Student: The target is a DUF4406 domain-containing protein from Planctomycetota: MRKRVYISGPLTSSGNVRENLEAAMGAARALIEAGFAPFCPHLTYHVDPGEDIPHSTWMEIELPWVSVADGVLLLPGESVGADIECEHARQLGIPVFNSVADLVDHFTLKSAAA

The starting binder is an antibody Fv: VH: QVQLVQSGAELKKPGSSVKVSCKASGYDITGRHMNWVKQAPGQGLEWIGRIKAGRDVTHYNQDFKDKATLTVDKSTNTAYMELSSLRSEDTAVYYCARGPDTLPLDWGQGTLVTVSS VL: DIQMTQSPSTLSASVGDRVTITCKASENISFFLSWYQQKPGKAPKLLIYGASILHTGVPSRFSGSGSGTDFTLTISSLQPDDFATYYCGQSKGDQVTFGQGTKVEVK

The predicted pose of the binder on its target:
């Protein structure tokens, strides 16, 4: 079964929303090609493009999905939401990675050593 | 390095208005939030409201919705707060505070507004 | 509106003391709690966000804990620079509300 990877990073909090979506979708594609099961919460932007739903509601929806991930991929950029997600992951012992390459190495090296 | 520089102290008469500026540097305010906070002499912090630059979406503390108006000038990277119908209880230091999200993260130095006859 | 209640309102302490400040929310705010430090004549300075995440450059003697309605700021060994007023603030939903403040002063 593919390892589950939660993609954490800015969407509406900093920078351009379009660029943030593109970065997250690019990361999701890279994870698919590397044999993982990515969860890209950035795509939920299309549920509420008017940003009527409070950020805290999105966090309450997203944190349960962090809890079931095998790893978190942290994208660059300022995001309090991403910081909270990563802290939640660390408290649960879920590893946080800053690149797809490091994430791939971790799960490949761990598998090879077994 | 993020920096918020606010306009200087204001001395105002009751019934007038004041517009406080908050010039941001080190980042582009477009697509980000700016909070405004009141602190009356010897008092705590009271949130006035927030504006998200771009579409200029605002949220106000109900207590300030008829008092404060928040705007942004993206071309000068500057946020503004206008207080109308000034009264003595509007005497306070007013802060702008930016955040990538709704969190007041980096704060301006404050602007003292004094309202007296 | 979510009400934030800090205690104590004033705290007298000596250098080296362990200081604990509490903040109670009137309803569940999950992790959306921040702590600020303010010295006279200065703007507030963020210490802790997300209930427990230490802001960059803040000394490790500061820590935050709690979730839901009950939150704690701890200073493990009070330093001379730590005499100040501390505020909690919640940022759940569309509103921000602050506690009334806790003044930490020299014993």
């Amino acid at each position: 079964m593919r390892k589950r990877v939660y993609i954490s990073g800015p969407l509406t909090s900093s920078g351009n929303v379009r660029e943030n979506l593109e970065a997250a979708m690019g990361a999701a594609r890279a994870l698919i090609e590397a044999g993982f099961a990515p969860f890209c919460p950035h795509l939920t932007y299309h549920v509420d493009p008017g940003e009527d739903i409070p950020h805290s509601t999105w966090m309450e929806i997203e944190l349960p999905w962090v809890s079931v991930a095998d790893g978190v991929l942290l994208l660059p950029g300022e995001s309090v939401g991403a910081d909270i997600e990563c802290e939640h992951a660390r408290q649960l012992g879920i590893p946080v990675f800053n690149s797809v390459a490091d994430l791939v190495d971790h799960f490949t090296l761990k598998s090879a050593a077994a | 390095q993020v920096q918020l520089v606010q306009s200087g102290a204001e001395l105002k008469k009751p019934g007038s208005s004041v517009k406080v500026s908050c010039k941001a540097s080190g980042y582009d305010i477009t697509g980000r939030h700016m909070n405004w906070v009141k602190q009356a002499p010897g008092q705590g912090l009271e949130w006035i409201g927030r504006i998200k630059a771009g579409r200029d979406v605002t949220h106000y503390n109900q207590d300030f919705k008829d008092k404060a108006t928040l705007t942004v000038d993206k071309s000068t990277n500057t946020a503004y707060m206008e207080l109308s119908s000034l009264r003595s209880e509007d005497t306070a230091v007013y802060y702008c505070a930016r955040g990538p999200d709704t969190l007041p993260l980096d704060w301006g130095q404050g602007t003292l507004v004094t309202v007296s006859s | 509106d979510i009400q934030m209640t800090q205690s104590p309102s004033t705290l007298s302490a000596s250098v080296g003391d362990r200081v604990t400040i509490t903040c109670k929310a009137s309803e569940n705010i999950s992790f959306f709690l921040s702590w600020y430090q303010q010295k006279p004549g200065k703007a507030p300075k963020l210490l802790i966000y997300g209930a427990s995440i230490l802001h960059t450059g803040v000394p490790s003697r500061f820590s935050g804990s709690g979730s839901g309605t009950d939150f704690t700021l701890t200073i493990s060994s009070l330093q001379p620079d730590d005499f100040a007023t501390y505020y909690c603030g919640q940022s759940k939903g569309d509103q921000v509300t602050f506690g009334q403040g806790t003044k930490v002063e020299v014993k």

Where do they meet?

Tutor: H: and L: mark the antibody's heavy and light chains, each numbered sequentially; target residues have no prefix. The heavy chain meets loops around Ser13 and Val80 and forms salt bridges with Glu51 and Glu78. The light chain lies against helices bearing Ser56, Glu60, Asp83 and Ile84. All structures and outcomes here are predictions, with no experimental measurements behind them.

Student: In the first round, is H:Arg32→Ser with L:Gly50→Arg favourable or unfavourable for binding?

Tutor: Strongly unfavourable, by prediction. H:Arg32 originally rests against Ser14, while L:Gly50 only grazes Ile84. The variant has no reliable placement on the target, and neither mutation can be blamed separately. The parent sequence, our best so far, stays until something improves on it.

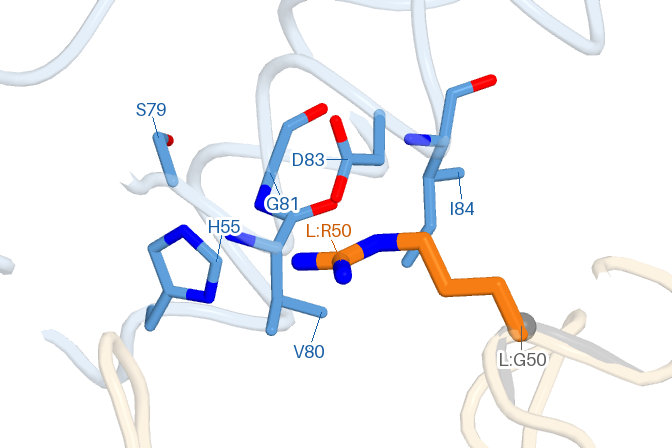
L:Gly50→Arg is overlaid on the parent's pose near Asp83 and Ile84, with the old residue gray, the new orange and the target's residues blue. Here and below, any dashes link polar atoms that lie close in one sampled model; the discussion ignores those that don't recur across predictions.

Student: Is L:Tyr49→Arg harmful or helpful to the complex?

Tutor: Very harmful, in the model. This framework tyrosine lies against Val80 and Asp83 and hydrogen-bonds to the latter. Arginine could in principle pair with Asp83, yet no convincing complex emerges, suggesting that charge cannot replace the ring's fit.

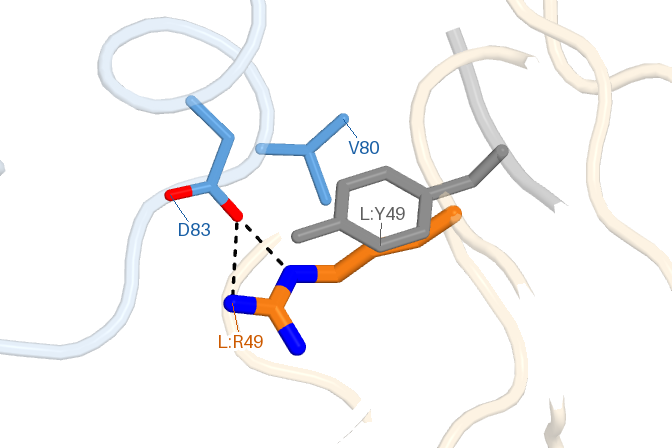
L:Tyr49→Arg is shown beside Val80 and Asp83.

Student: Would the antibody bind better or worse after H:Pro100→Arg and H:Asp101→Lys?

Tutor: Far worse, as predicted, with no dependable pose. H:Pro100 touches Ser13 and Glu78, while H:Asp101 hydrogen-bonds to Ser13 and the backbone of Val80 and Gly81. Lysine cannot accept hydrogen bonds as aspartate does, a plausible cause, though the mutations come together.

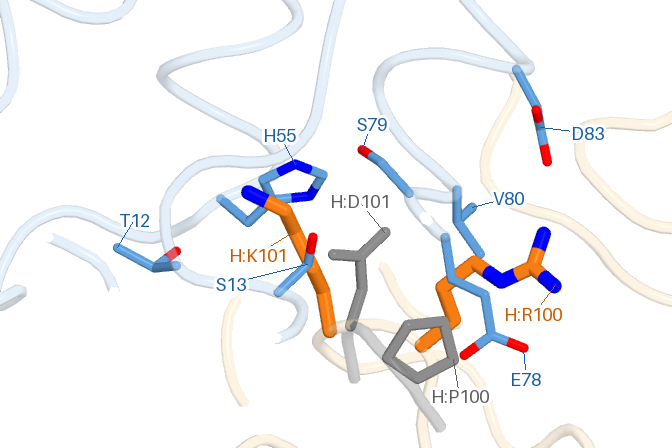
H:Pro100→Arg and H:Asp101→Lys are overlaid on the parent's pose near Ser13, Glu78 and Val80.

Student: Does H:Gly31→Ser with H:Lys52→Tyr do anything to binding?

Tutor: Yes, it greatly weakens predicted binding and leaves the arrangement uncertain. H:Gly31 only brushes Thr12, whereas H:Lys52 makes a salt bridge to Glu51 that tyrosine cannot reproduce. Either mutation could be responsible.

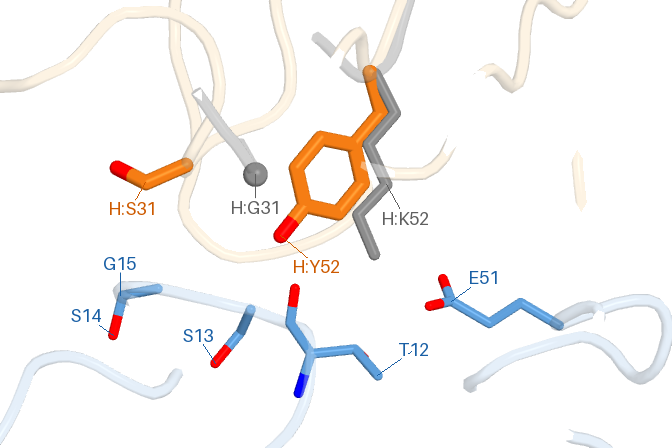
H:Gly31→Ser and H:Lys52→Tyr are overlaid on the parent's pose near Thr12, Gly15 and Glu51.

Student: Is binding enhanced by pairing H:Gly31→Ser with H:Leu103→Phe?

Tutor: No, computed binding is sharply diminished. H:Leu103 hardly reaches Val80, and no trustworthy structure shows where phenylalanine would go. Sharing H:Gly31→Ser with the previous round casts suspicion on the serine without isolating it.

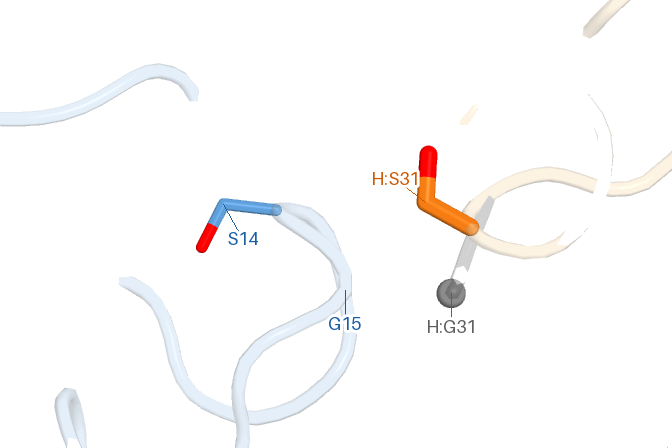
H:Gly31→Ser appears beside Ser14 and Gly15.

Student: Does L:Ser30→Lys make the antibody stickier?

Tutor: No, it is predicted to be much less sticky. The serine sits just within reach of Glu60, so lysine might seem a natural partner, yet no clear binding mode results. The contacts don't explain this.

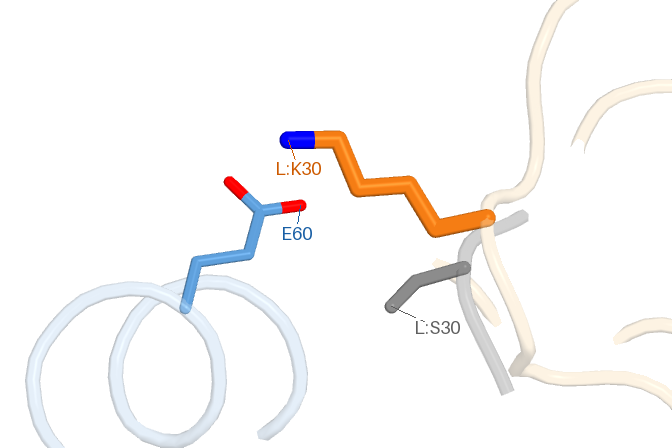
L:Ser30→Lys is shown near Glu60.

Student: Is H:Gly31→His alone favourable or unfavourable?

Tutor: Highly unfavourable in the prediction, with no settled pose. Glycine makes little contact here, so perhaps a side chain crowds the neighbouring target loop, or the antibody needs glycine's backbone freedom. Either would also fit both serine rounds.

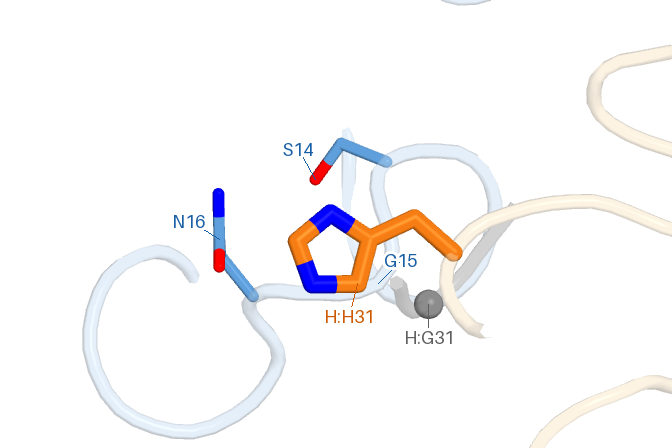
H:Gly31→His appears beside Ser14, Gly15 and Asn16.

Student: Is L:Asp94→Phe harmful or helpful?

Tutor: Helpful, the model says, and it enters the parent sequence. Aspartate has no lasting contact, whereas phenylalanine nestles against Asp52, Ile53 and Pro54. The ring probably buries surface while removing a negative charge beside an acidic loop. Elsewhere, H:Arg32 gains a hydrogen bond to Ser13's backbone, H:Lys52 leans on Glu51, and H:Asp101 meets His55.

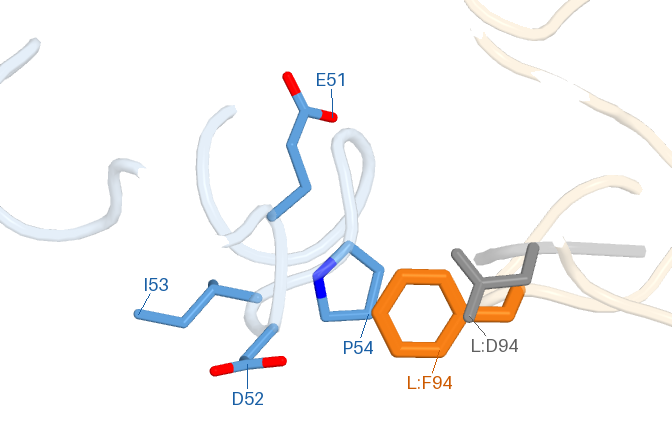
L:Asp94→Phe is shown with Asp52, Ile53 and Pro54.

Student: Would binding be better or worse after L:Ser91→Thr?

Tutor: Neither; it is expected to be similar. Both side chains merely skim Ser56, so the added methyl seems to find little to do. H:Asp106 no longer sits near the like-charged Glu78, without evident benefit. The parent sequence stands.

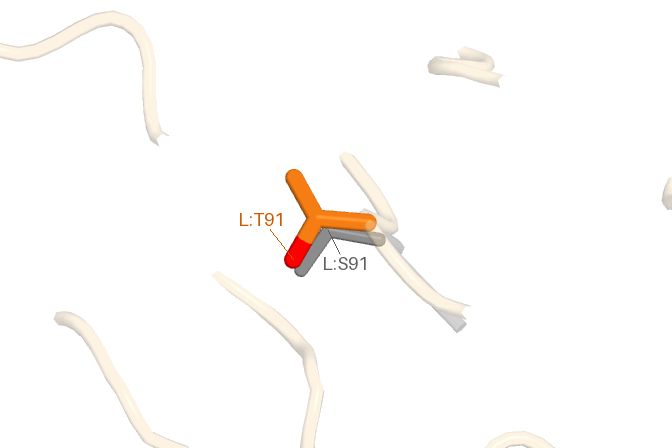
L:Ser91→Thr is shown with no target residue close enough to draw.

Student: Does H:Leu105→Phe together with L:Ser91→Thr do anything?

Tutor: Not really; the pair is modelled as neutral and is left behind. H:Leu105 scarcely meets Glu78, while phenylalanine reaches Val80; the threonine stays peripheral. L:Lys92 gains contact with Ser56, but H:Pro100 loses Ser13, so the changes may cancel.

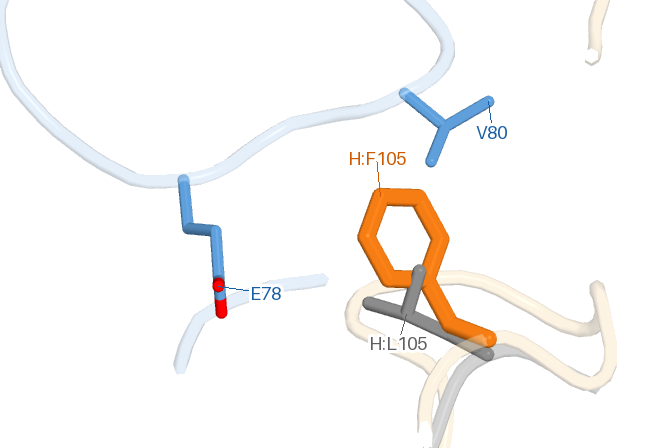
H:Leu105→Phe appears near Glu78 and Val80.

Student: Is binding enhanced by L:Tyr49→Leu with L:Gly93→Leu?

Tutor: No, predicted binding is greatly diminished, and no credible complex forms. Leucine cannot supply L:Tyr49's hydrogen bond to Asp83, and bulk at L:Gly93 might disturb its backbone hydrogen bond to Ser56. Their effects cannot be separated here.

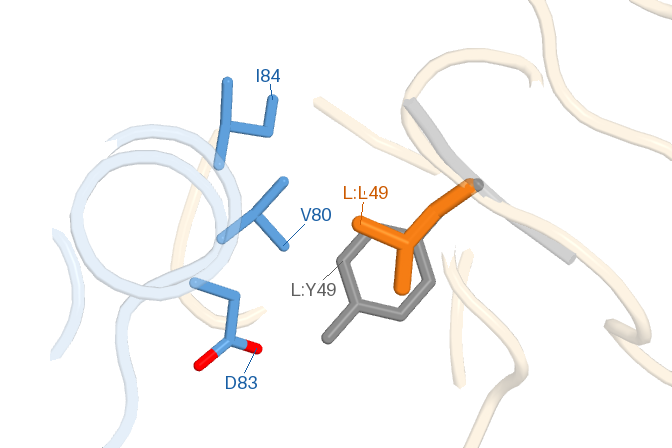
L:Tyr49→Leu is shown with Val80, Asp83 and Ile84.

Student: Does H:Pro100→Val make the antibody stickier?

Tutor: Yes, stickier by prediction, so the parent sequence takes it. Proline by now touches Ser13, Glu78 and Val80; valine lies along Glu78, Ser79 and Val80. Its compact branches and freer backbone may suit that stretch better. H:Asp106 also parts from Glu78, but that happens in neutral rounds too.

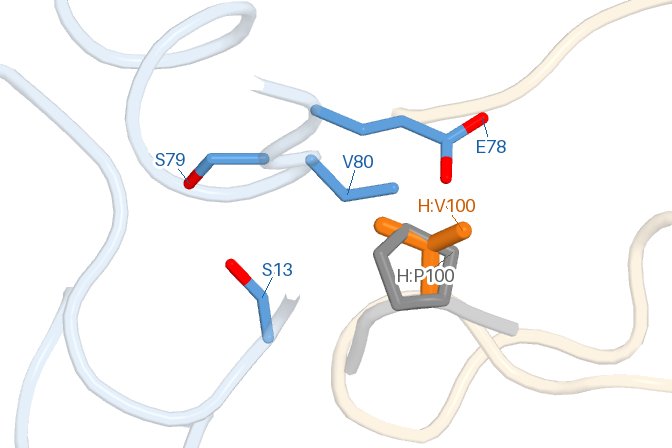
H:Pro100→Val appears among Ser13, Glu78, Ser79 and Val80.

Student: Is H:Arg32→Asn with L:Ser30→Asn favourable or unfavourable?

Tutor: Favourable, as computed, and both are carried forward. H:Asn32 preserves arginine's contact with Ser14 and hydrogen bond to Ser13's backbone. L:Asn30 adds a hydrogen bond to Glu60, so a short amide may fit where long lysine doesn't. New hydrogen bonds also link H:Gly31 and H:Lys52 to the backbones of Gly15 and Thr12 respectively, and H:Arg55 to Tyr45. Neither mutation can claim the credit alone.

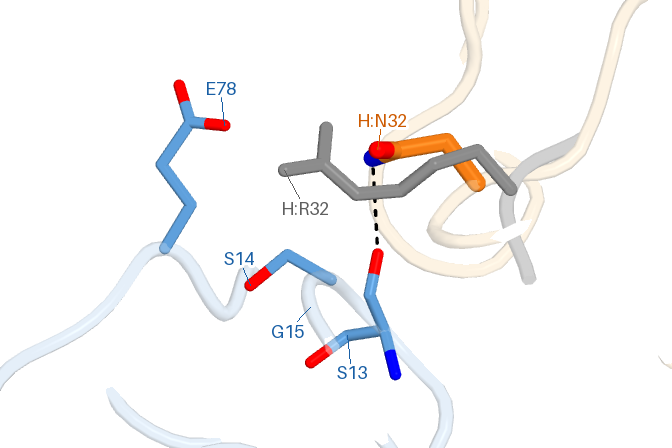
H:Arg32→Asn is shown with Ser13, Ser14, Gly15 and Glu78.

Student: Is H:Asp101→Arg with L:Phe32→Leu harmful or helpful?

Tutor: Severely harmful in the model, which cannot place the variant reliably. H:Asp101 hydrogen-bonds to His55 and the backbone of Val80 and Gly81, a niche that probably suits a short acceptor rather than a long cation. But the ring of L:Phe32, which covers Ser56 and Met59, is lost too.

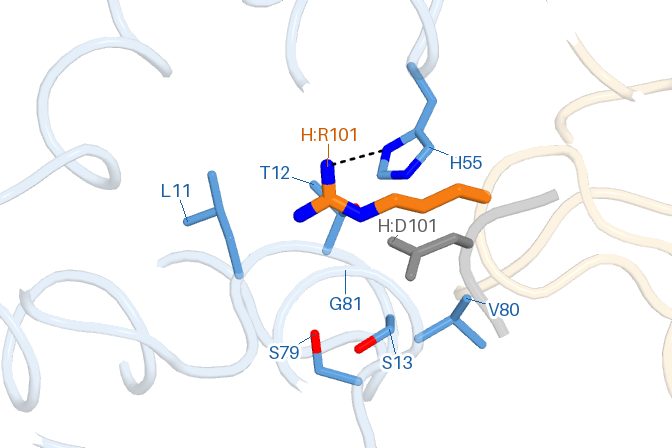
H:Asp101→Arg appears among Ser13, His55, Val80 and Gly81.

Student: Would the antibody bind better or worse after H:Arg55→Tyr?

Tutor: Neither; predicted binding is similar, so arginine stays. It forms a salt bridge with Glu51 and hydrogen bonds to Tyr45 and Pro49's backbone, whereas tyrosine rests on Val17. Meanwhile, H:Asp101 gains a hydrogen bond to Ser79 and L:Ile53 loses touch with Asp83. The new contacts may offset the losses.

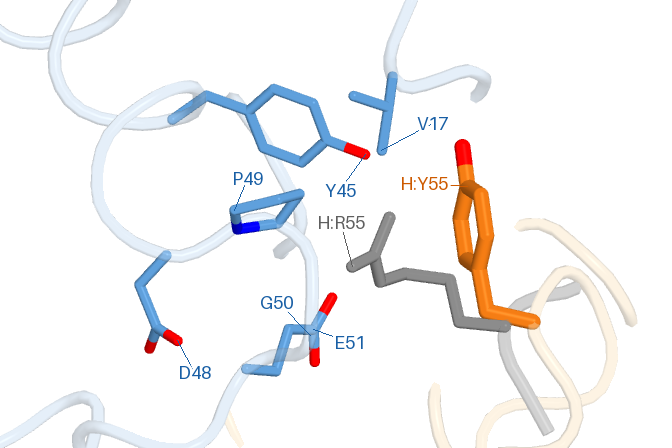
H:Arg55→Tyr is shown with Val17, Tyr45, Pro49 and Glu51.

Student: Does L:Phe31→Ile with L:Lys92→Tyr do anything to binding?

Tutor: Yes, it strengthens predicted binding, and both are kept. Isoleucine retains phenylalanine's contact with Ile84 but gives up Leu63. Tyrosine trades lysine's salt bridge to Glu60 for a hydrogen bond and lies against Ser56 and Glu60. That broader contact may help, though neither mutation is tried alone.

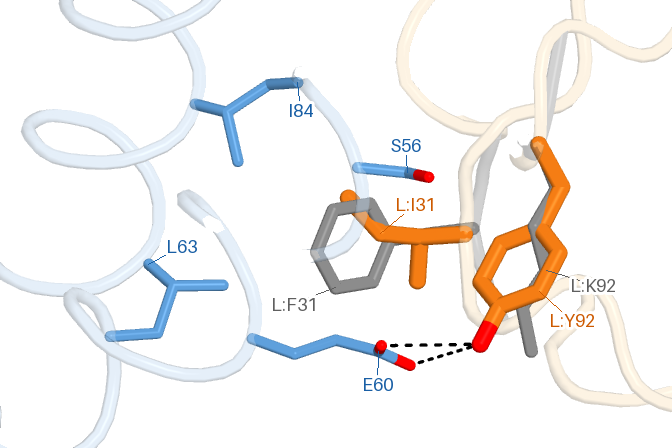
L:Phe31→Ile and L:Lys92→Tyr appear with Ser56, Glu60, Leu63 and Ile84.

Student: Which design is best overall?

Tutor: The one combining H:Arg32→Asn, H:Pro100→Val, L:Ser30→Asn, L:Phe31→Ile, L:Lys92→Tyr and L:Asp94→Phe. Its interface is confidently modelled, and it is predicted to bind far better than the start: VH: QVQLVQSGAELKKPGSSVKVSCKASGYDITGNHMNWVKQAPGQGLEWIGRIKAGRDVTHYNQDFKDKATLTVDKSTNTAYMELSSLRSEDTAVYYCARGVDTLPLDWGQGTLVTVSS VL: DIQMTQSPSTLSASVGDRVTITCKASENINIFLSWYQQKPGKAPKLLIYGASILHTGVPSRFSGSGSGTDFTLTISSLQPDDFATYYCGQSYGFQVTFGQGTKVEVK

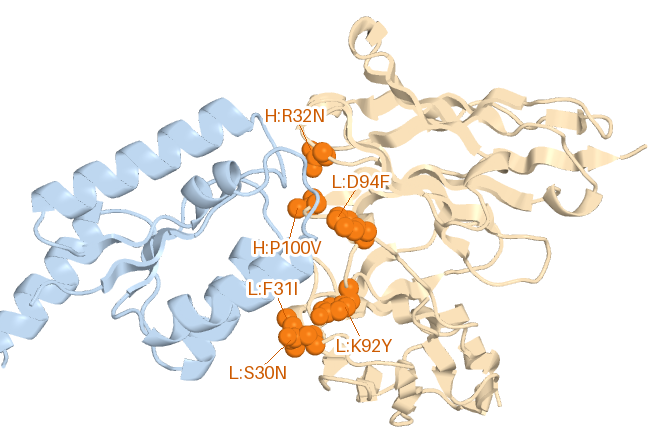
The whole complex shows the target in pale blue, the binder in pale orange and the mutated side chains as orange spheres.

Student: So what does this target want from a binder?

Tutor: The predictions favour keeping a short hydrogen-bond acceptor at H:Asp101 for the Val80 and Gly81 backbone, and a hydroxyl-bearing ring at L:Tyr49 for Val80 and Asp83. They reward an aromatic at L:Phe94 against Ile53 and Pro54, and a compact hydrophobe at H:Val100. As parts of paired changes, they favour neutral hydrogen-bonding groups at L:Asn30 and L:Tyr92 for Glu60, and at H:Asn32 for Ser13. H:Arg55 and H:Arg98 supply salt bridges, though the former looks replaceable, while L:Ile31, L:Phe32 and L:Ile53 cover the helices.

The predictions argue against enlarging H:Gly31, and against adding positive charge simply because the site is acidic: every variant introducing lysine or arginine is computed to bind far worse.